Researcher: How does an antibody grip a surface where a tryptophan and several tyrosines lie among arginines, so that it must cover aromatic rings while accommodating positive charge? The target is a DUF2845 domain-containing protein from Marinobacterium stanieri.

Target sequence: MRLVTAVSTAILAAAVSLPATAASVRIDNKIISTGKPASELSSLGRRTYSEMGRVCKRPSNSSCSDSRSGWGRIYQFSKDGRSFTAHVYDGTIVYIKENR

Starting antibody Fv: VH: DVQLQESGPSLVKPSQTLSLTCSVTGDSISRTPWSWIRKFPGNRLEYMGYVYDKGITVYNPSLKSRISITRDTSKNQYYLDLNSVTTEDTATYYCANYGLDYWGQGTLVTVSA VL: DIVLTQSPATLSVTPGNSVSLSCRASQSVIDELHWYQQKSHESPRLLIKFASQRESGIPSRFSGSGSGTDFTLSINSVETEDFGMYFCQQALGNVLTFGGGTKLEIK

In silico complex, binder last:
């Protein structure tokens, strides 16, 4: 079910605010999710790319405003022909996806 | 090539504010974080914090109530203010880029009455 | 905070011999562990980045290994210019931390 109906401001009592802020990937019967320590990224195989840059401070499945951004790590990983992107802020995974 | 140079007083009295300047040449300070680090007598290094784009800062929690790092991009300089110093703040102070691969020469600041 | 524990605190060696310096992290830093040398009256100098990548201009007798929580800096055939302090540093957290250092001195 999409929660993109523009239910503007009512926001939101406690009801259904969405785990849209958490993203995950599955590999080898493990789930690696945003909000977890960056050390869990070792399950994604070999790191093929590392750069410092602007990332979101909190778990996100999309871009964030400058005021919600900070200086963190941008990684890519490869395992068994699969490829993944992850961002890390202050030791925490704040973005993760499998690359197509 | 990137060069950093610390400047400021070498002697500060207890309870005063320690204020230092880092002058940077060979790179712009506007787009990446820039750091302050200090080395205590006895060779312990402490990362103090950094200033980043739009004046965003990250500070070592042990210093959070006393530290301020600011910048002036038009002068390509950034600054350390450490309030309410004690003799335990006596150290050599270094400025450095975010990757800590370029450091200034360091400046010894002594805090004594 | 991520605590880095270096050992030994002091290491006495005769030039020409080889040594290993240890750094242990209180939690995994993956490979975001870097090694610095600091000689008397000088600024720290980056030797090894990302646990094992020697910085440009650093002699090949320096090498780094390890990942996660246990890291080693090795110096093969120590030369007289190598005496001084050695620090490990993690860069995974926002607040960077350094190990307590190992003093390498002539035996």
């Amino acid at each position: 079910m999409r929660l993109v109906t523009a239910v503007s401001t009512a926001i939101l009592a406690a009801a259904v605010s969405l785990p849209a802020t958490a993203a995950s990937v599955r590999i080898d019967n493990k789930i690696i999710s945003t909000g977890k320590p960056a050390s869990e990224l070792s399950s994604l195989g070999r790191r093929t790319y590392s750069e410092m840059g602007r990332v979101c401070k909190r778990p996100s499945n999309s871009s964030c405003s400058d005021s919600r951004s900070g200086w963190g790590r941008i990684y890519q990983f490869s395992k068994d022909g699969r490829s993944f992107t992850a961002h890390v802020y202050d030791g925490t995974i704040v973005y993760i996806k499998e690359n197509r | 090539d990137v060069q950093l140079q610390e400047s400021g007083p070498s002697l500060v009295k207890p309870s005063q504010t320690l204020s230092l300047t880092c002058s940077v040449t060979g790179d712009s300070i506007s787009r990446t974080p820039w750091s302050w680090i200090r080395k205590f007598p006895g060779n312990r290094l402490e990362y103090m914090g950094y200033v980043y784009d739009k004046g965003i800062t990250v500070y070592n929690p042990s210093l959070k109530s006393r530290i301020s790092i600011t910048r002036d991009t038009s002068k390509n300089q950034y600054y350390l203010d450490l309030n309410s110093v004690t003799t335990e703040d006596t150290a050599t102070y270094y400025c450095a880029n975010y990757g800590l691969d370029y450091w200034g020469q360091g400046t010894l600041v002594t805090v004594s009455a | 905070d991520i605590v880095l524990t270096q050992s030994p605190a002091t290491l006495s060696v005769t030039p020409g011999n080889s040594v290993s310096l240890s750094c242990r992290a209180s939690q995994s830093v993956i490979d975001e562990l870097h090694w610095y040398q600091q000689k008397s009256h000088e600024s720290p100098r980056l030797l090894i980045k990302f646990a094992s990548q020697r910085e440009s201009g650093i002699p090949s007798r320096f090498s780094g290994s390890g990942s996660g929580t246990d890291f080693t800096l090795s110096i093969n055939s120590v030369e007289t210019e190598d005496f001084g302090m050695y620090f490990c540093q993690q860069a995974l957290g926002n607040v960077l931390t350094f190990g307590g250092g190992t003093k390498l001195e002539i035996k």

Modeller: All structures and binding effects here are predictions, not measurements. H: and L: mark the antibody's heavy and light chains, target residues have no prefix, and numbering is sequential along each chain.

At the start, H:Thr32, H:Pro33, H:Tyr52 and H:Tyr98 gather around Trp71 on a target strand. H:Asp53, L:Asp31 and L:Glu32 form salt bridges with Arg54, Arg47 and Arg73 respectively, while L:Asn94 hydrogen-bonds to Tyr89 and Asp90.

Researcher: What does L:Ala91→Val do in CDR-L3?

Modeller: It is predicted to be neutral, so the starting design stays. The backbone hydrogen bond to Arg73 disappears, but contacts form elsewhere, including a salt bridge from L:Glu32 to Arg47, and these may compensate.

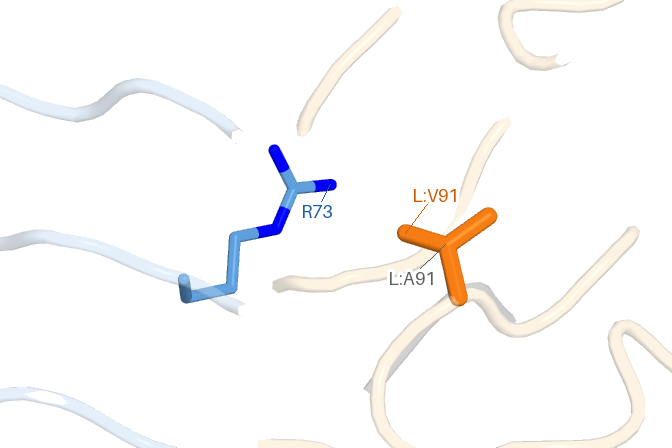
L:Ala91→Val beside Arg73, with the old side chain gray, the new one orange and the target blue. The close-ups each come from a single predicted structure, whose polar contacts are dashed; the description keeps to bonds found in a majority of the models.

Researcher: And L:Ala91→Gly?

Modeller: That gives a large predicted gain and becomes the best design so far. The backbone bond to Arg73 survives, while L:Glu32 stops packing against that arginine. No new contact explains the gain; removing the methyl group may let the loop settle more comfortably.

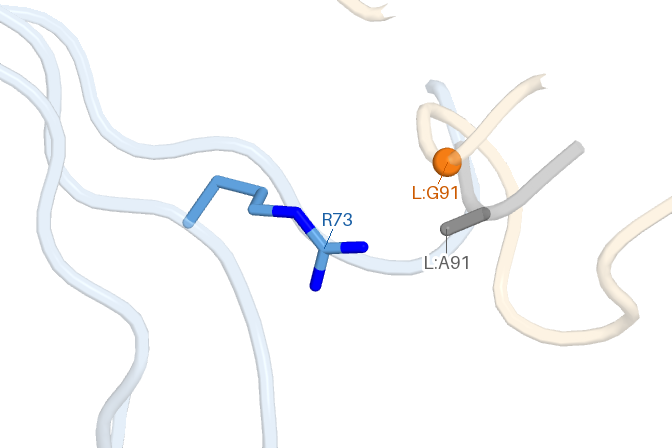
L:Ala91→Gly beside Arg73.

Researcher: What about H:Arg31→Lys + H:Thr32→Lys + H:Tyr50→Trp + H:Lys54→Thr, in CDR-H1 and CDR-H2?

Modeller: This variant is predicted to bind far worse and is dropped. H:Lys32 lacks the threonine's contact with Trp71, and H:Thr54 cannot replace the lysine's salt bridge to Asp66. The bridge from H:Asp53 to Arg54 also goes. Both packing and charge pairing suffer, though no single mutation can be blamed.

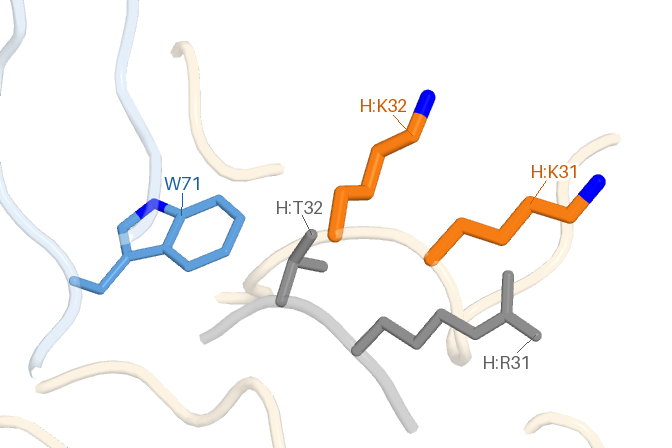
H:Arg31→Lys + H:Thr32→Lys near Trp71.

Researcher: How does L:Phe50→Ile fare in CDR-L2?

Modeller: It is expected to reduce affinity, so phenylalanine stays. In the best design so far, the ring lies against Arg47 and Ser50, whereas isoleucine only grazes Arg47. L:Asp31 also loses its packing there. A flat aromatic face probably covers this strand better than a branched aliphatic group.

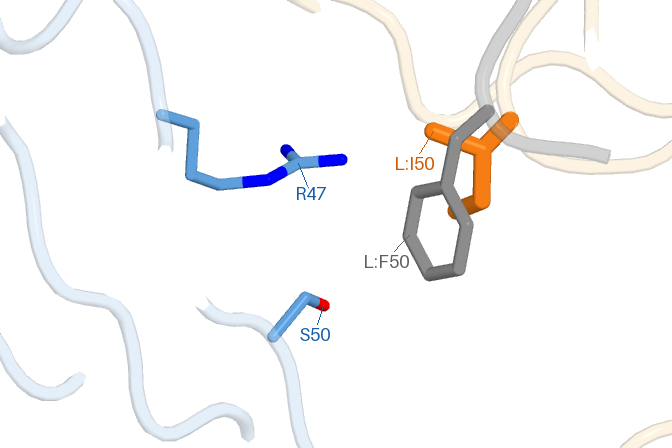
L:Phe50→Ile with Arg47 and Ser50.

Researcher: What happens with H:Ile56→Leu in CDR-H2?

Modeller: Predicted affinity is essentially unchanged, and the mutation is not kept. Neither isomer makes a lasting contact with the target in this design.

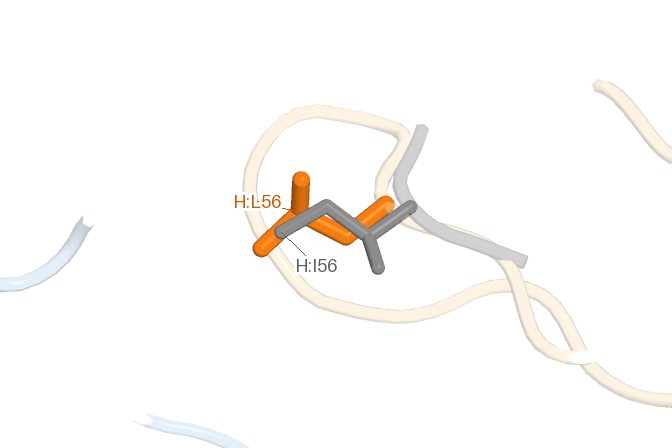
H:Ile56→Leu, with no target residue close enough to draw.

Researcher: And H:Tyr52→Gln + H:Tyr98→Trp + H:Gly99→Ile + L:Gly91→Glu?

Modeller: The combination is predicted to be strongly deleterious and is discarded. Beforehand, both tyrosines touch Trp71, H:Tyr98 in CDR-H3 also meets Met52, and L:Gly91 bonds to Arg73. The variant cannot be placed reliably on the target, so its contacts are unknown. Losing a ring while enlarging both glycines may spoil the fit.

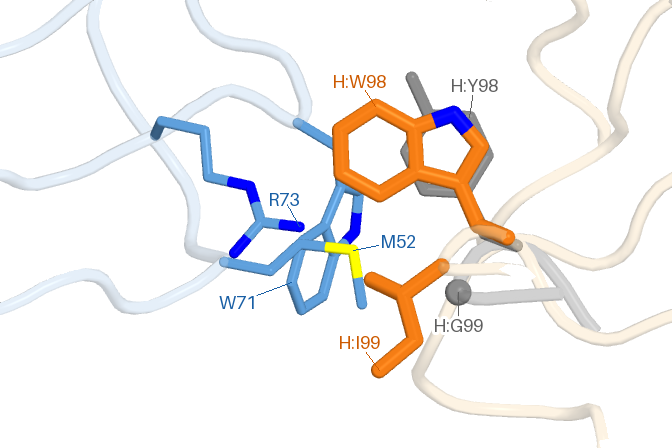
H:Tyr98→Trp + H:Gly99→Ile with Met52, Trp71 and Arg73.

Researcher: What comes of H:Pro33→Thr + L:Gly91→Asp?

Modeller: A large predicted loss, so neither is retained. The mutations replace the proline resting on Trp71 and the glycine bonded to Arg73, and no dependable binding arrangement emerges. An acid near an arginine sounds attractive, but the existing bond uses the backbone, and there may be little room for a side chain. The proline change could equally be responsible.

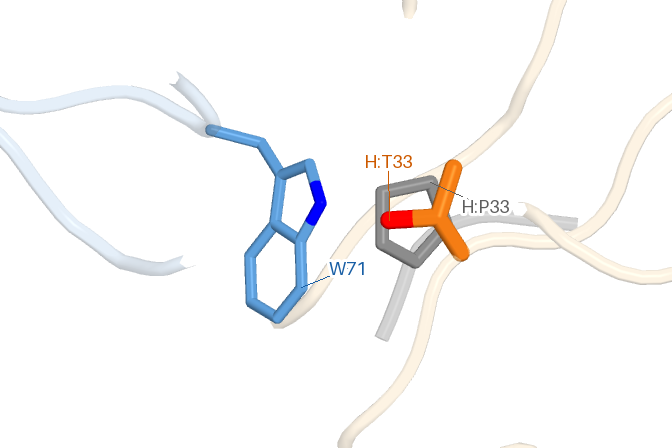
H:Pro33→Thr near Trp71, with the variant laid onto the earlier design's pose.

Researcher: What does L:Ile30→Val do in CDR-L1?

Modeller: It is expected to reduce affinity sharply and is rejected. Isoleucine reaches Leu41 on the target helix and nearby Phe77, while valine merely brushes Ala38 and Ser39. Being one carbon shorter apparently leaves this hydrophobic patch out of reach.

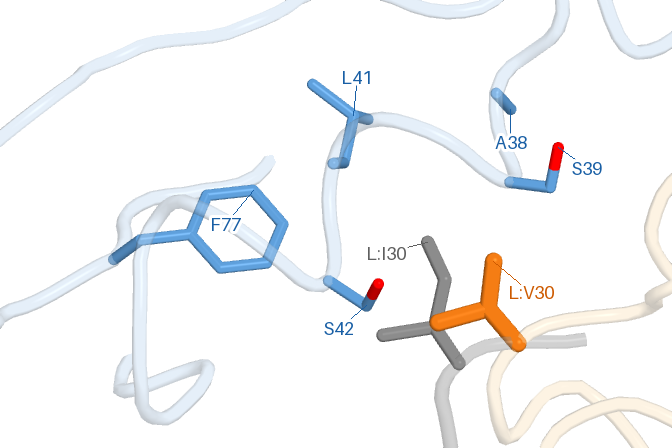
L:Ile30→Val with Ala38, Ser39, Leu41, Ser42 and Phe77.

Researcher: How about H:Gly55→Arg + L:Ile30→Leu?

Modeller: This pair is predicted to bind better and becomes the best design so far. L:Leu30 gives up Phe77 but lies along the helix against Ala38, Ser39, Leu41 and Ser42. H:Arg55, in CDR-H2, only skims Lys57 and Ser67, where glycine has no stable contact.

Meanwhile, H:Ile56 now meets Arg54 and Gly70, and H:Tyr98 bonds to the Trp71 backbone, although the salt bridges of H:Asp53 and H:Lys54 are lost. Leucine's shape may suit the helix, but this trial does not separate the mutations.

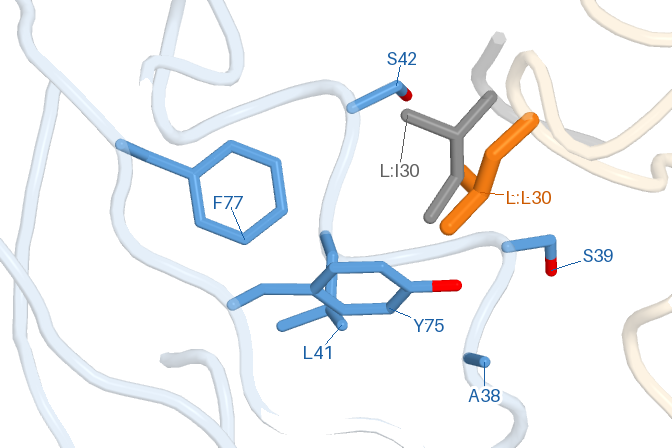
L:Ile30→Leu with Ala38, Ser39, Leu41, Ser42, Tyr75 and Phe77.

Researcher: What follows from L:Phe50→Leu + L:Leu92→Phe?

Modeller: The predicted loss is large, and both are set aside. L:Leu50 hardly reaches Arg47 and Ser50, echoing isoleucine there. L:Phe92 in CDR-L3 still touches Ala38 but loses the backbone hydrogen bond to the target's Gly91, and L:Leu30 slips off Leu41. The bulkier ring may disturb the fit beside the helix.

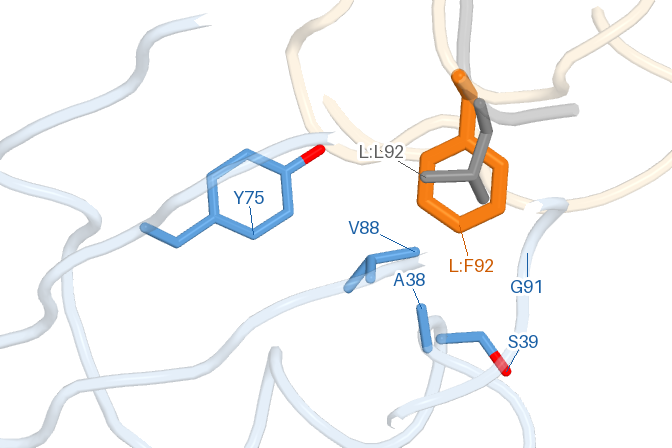
L:Leu92→Phe with target residues Ala38, Ser39, Tyr75, Val88 and Gly91.

Researcher: And H:Pro33→Ala + L:Leu30→Pro?

Modeller: That variant is predicted to bind much worse and is not carried forward. It alters residues that touch Trp71 and the helix, and its placement is too uncertain to assign new contacts. Alanine offers less surface than proline, while the new proline could distort CDR-L1.

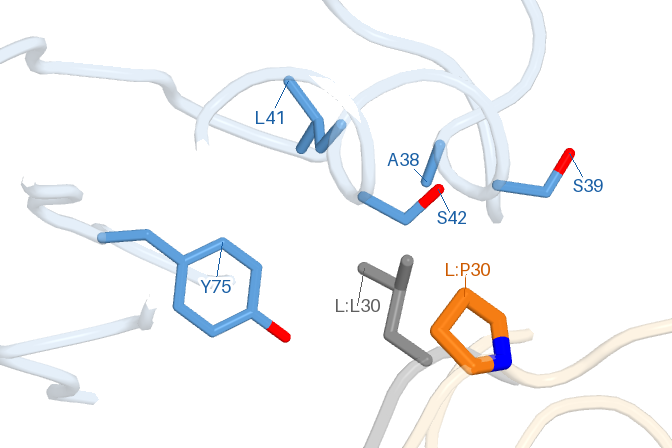
L:Leu30→Pro with Ala38, Ser39, Leu41, Ser42 and Tyr75.

Researcher: What about H:Tyr52→Phe + H:Ile56→Tyr + L:Leu30→Ile + L:Glu32→Leu?

Modeller: Together they are expected to reduce affinity greatly, so the best design so far stands. H:Phe52 still touches Trp71, and H:Tyr56 adds packing and hydrogen bonds to Arg54 and Asp66. However, L:Ile30 contacts only Ser42 and Phe77, and L:Leu32 loses glutamate's salt bridge to Arg73 and hydrogen bond to Tyr75. Depriving that arginine of its countercharge plausibly outweighs the added contacts, though the effect is not isolated.

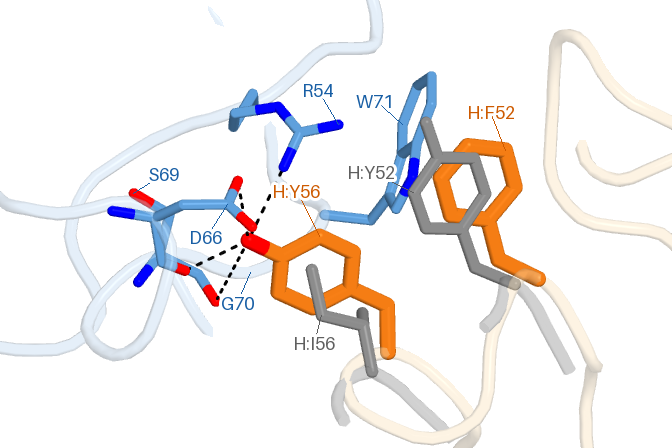
H:Tyr52→Phe + H:Ile56→Tyr with Arg54, Asp66, Ser69, Gly70 and Trp71.

Researcher: How does H:Ile56→Leu + L:Phe50→Tyr + L:Gly93→Leu + L:Leu96→Arg fare?

Modeller: It is predicted to be beneficial and becomes the best design so far. L:Tyr50 preserves the ring against Arg47 and Ser50 and adds a hydrogen bond to Ser50. H:Leu56 keeps Arg54 and trades Gly70 for Trp71, while H:Arg55 gains bonds to the backbones of Asp66 and Ser67. L:Leu93, like glycine, makes only marginal contact.

There are possible costs. L:Arg96, replacing a leucine without stable contacts, puts positive charge near Arg73, as H:Arg55 now does near Arg54. The bonds from H:Tyr98 to Trp71 and from L:Leu92 to the target's Gly91 also go. Credit belongs to the whole set.

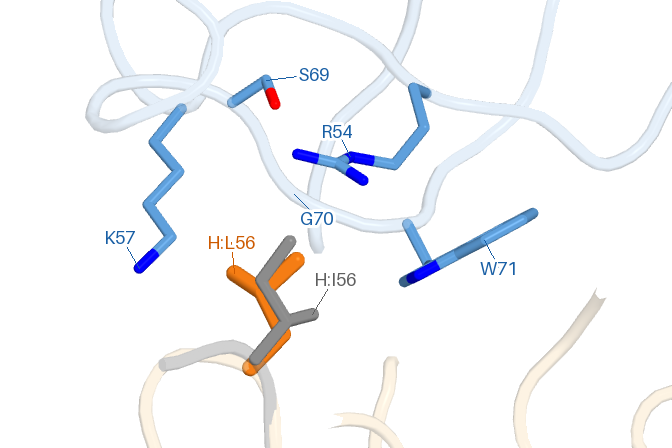
H:Ile56→Leu with Arg54, Lys57, Ser69, Gly70 and Trp71.

Researcher: What does H:Leu56→Ile + L:Arg96→Ala do?

Modeller: The pair is predicted to be neutral and is not adopted. H:Ile56 keeps Arg54 and Trp71 and adds Gly70. Alanine removes the like charge near Arg73, but H:Arg55 loses its bonds to the target backbone. These effects may cancel, or neither position may matter much here.

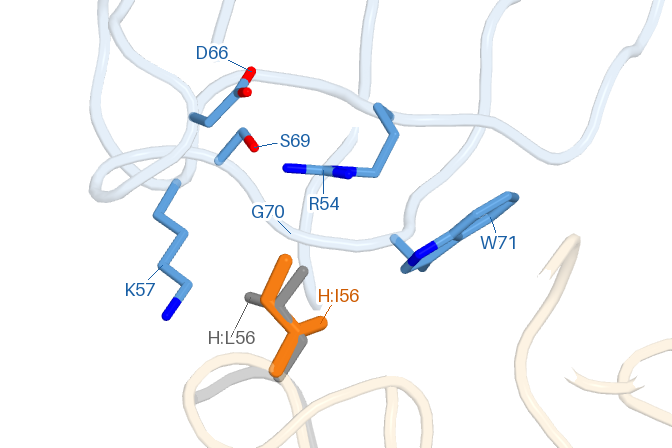
H:Leu56→Ile with Arg54, Lys57, Asp66, Ser69, Gly70 and Trp71.

Researcher: And H:Tyr52→Phe + L:Leu30→Phe + L:Gly91→Ser + L:Val95→Leu?

Modeller: This trial brings a large predicted loss and is dropped. H:Phe52 retains Trp71, L:Phe30 trades Ala38 for Phe77, and L:Leu95, like valine, has no lasting contact. L:Ser91 loses the backbone bond to Arg73, and a hydrogen bond from H:Tyr98 to that arginine goes too. Packing by L:Asp31 on Arg47 and L:Glu32 on Tyr75 also disappears, suggesting that added bulk unsettles this polar network.

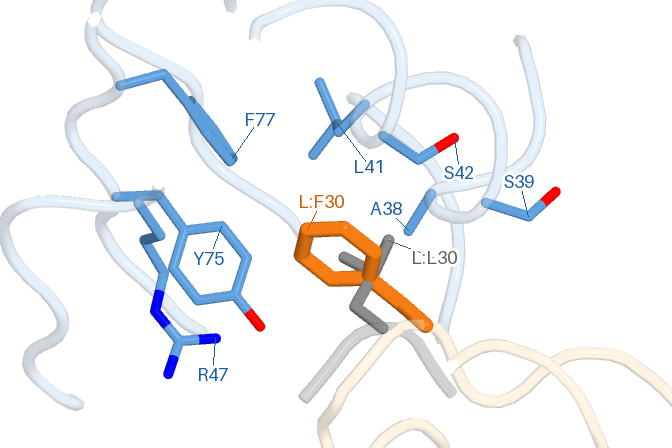
L:Leu30→Phe with Ala38, Ser39, Leu41, Ser42, Arg47, Tyr75 and Phe77.

Researcher: Which design is best overall?

Modeller: The one carrying H:Gly55→Arg + H:Ile56→Leu + L:Ile30→Leu + L:Phe50→Tyr + L:Ala91→Gly + L:Gly93→Leu + L:Leu96→Arg. It is predicted to bind far better than the start, with a confidently modelled interface.

Its sequence: VH: DVQLQESGPSLVKPSQTLSLTCSVTGDSISRTPWSWIRKFPGNRLEYMGYVYDKRLTVYNPSLKSRISITRDTSKNQYYLDLNSVTTEDTATYYCANYGLDYWGQGTLVTVSA VL: DIVLTQSPATLSVTPGNSVSLSCRASQSVLDELHWYQQKSHESPRLLIKYASQRESGIPSRFSGSGSGTDFTLSINSVETEDFGMYFCQQGLLNVRTFGGGTKLEIK

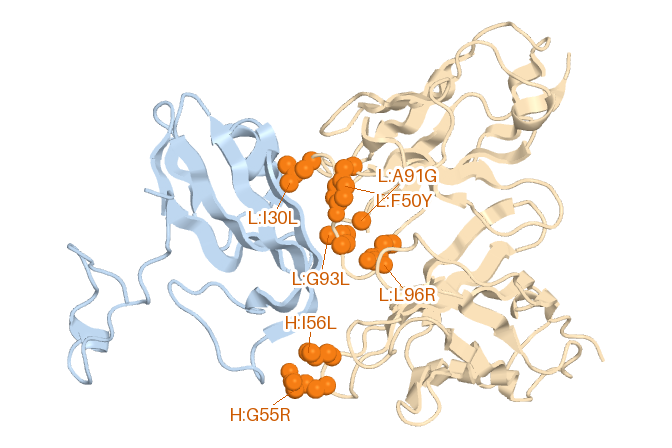
The final complex, with the target pale blue, the binder pale orange and side chains that differ from the start as orange spheres.

Researcher: So what does this target want from a binder?

Modeller: The predictions favor a snug surround for Trp71, built from H:Thr32, H:Pro33 and the rings of H:Tyr52 and H:Tyr98, with leucine or isoleucine at H:56. They favor acids at L:31 and L:32 facing Arg47 and Arg73, and glycine at L:91, whose backbone bonds to Arg73. L:30 appears to need a hydrophobic side chain long enough to reach Leu41, such as leucine, and L:50 an aromatic ring over Arg47 and Ser50. H:Arg55 and L:Asn94 supply hydrogen bonds to the target's loops.

They argue most directly against shortening L:30 or removing the ring at L:50. On the weaker evidence of combined mutations, they also discourage replacing H:Pro33 or L:Glu32, enlarging L:Leu92, or putting an acidic or polar side chain at L:91.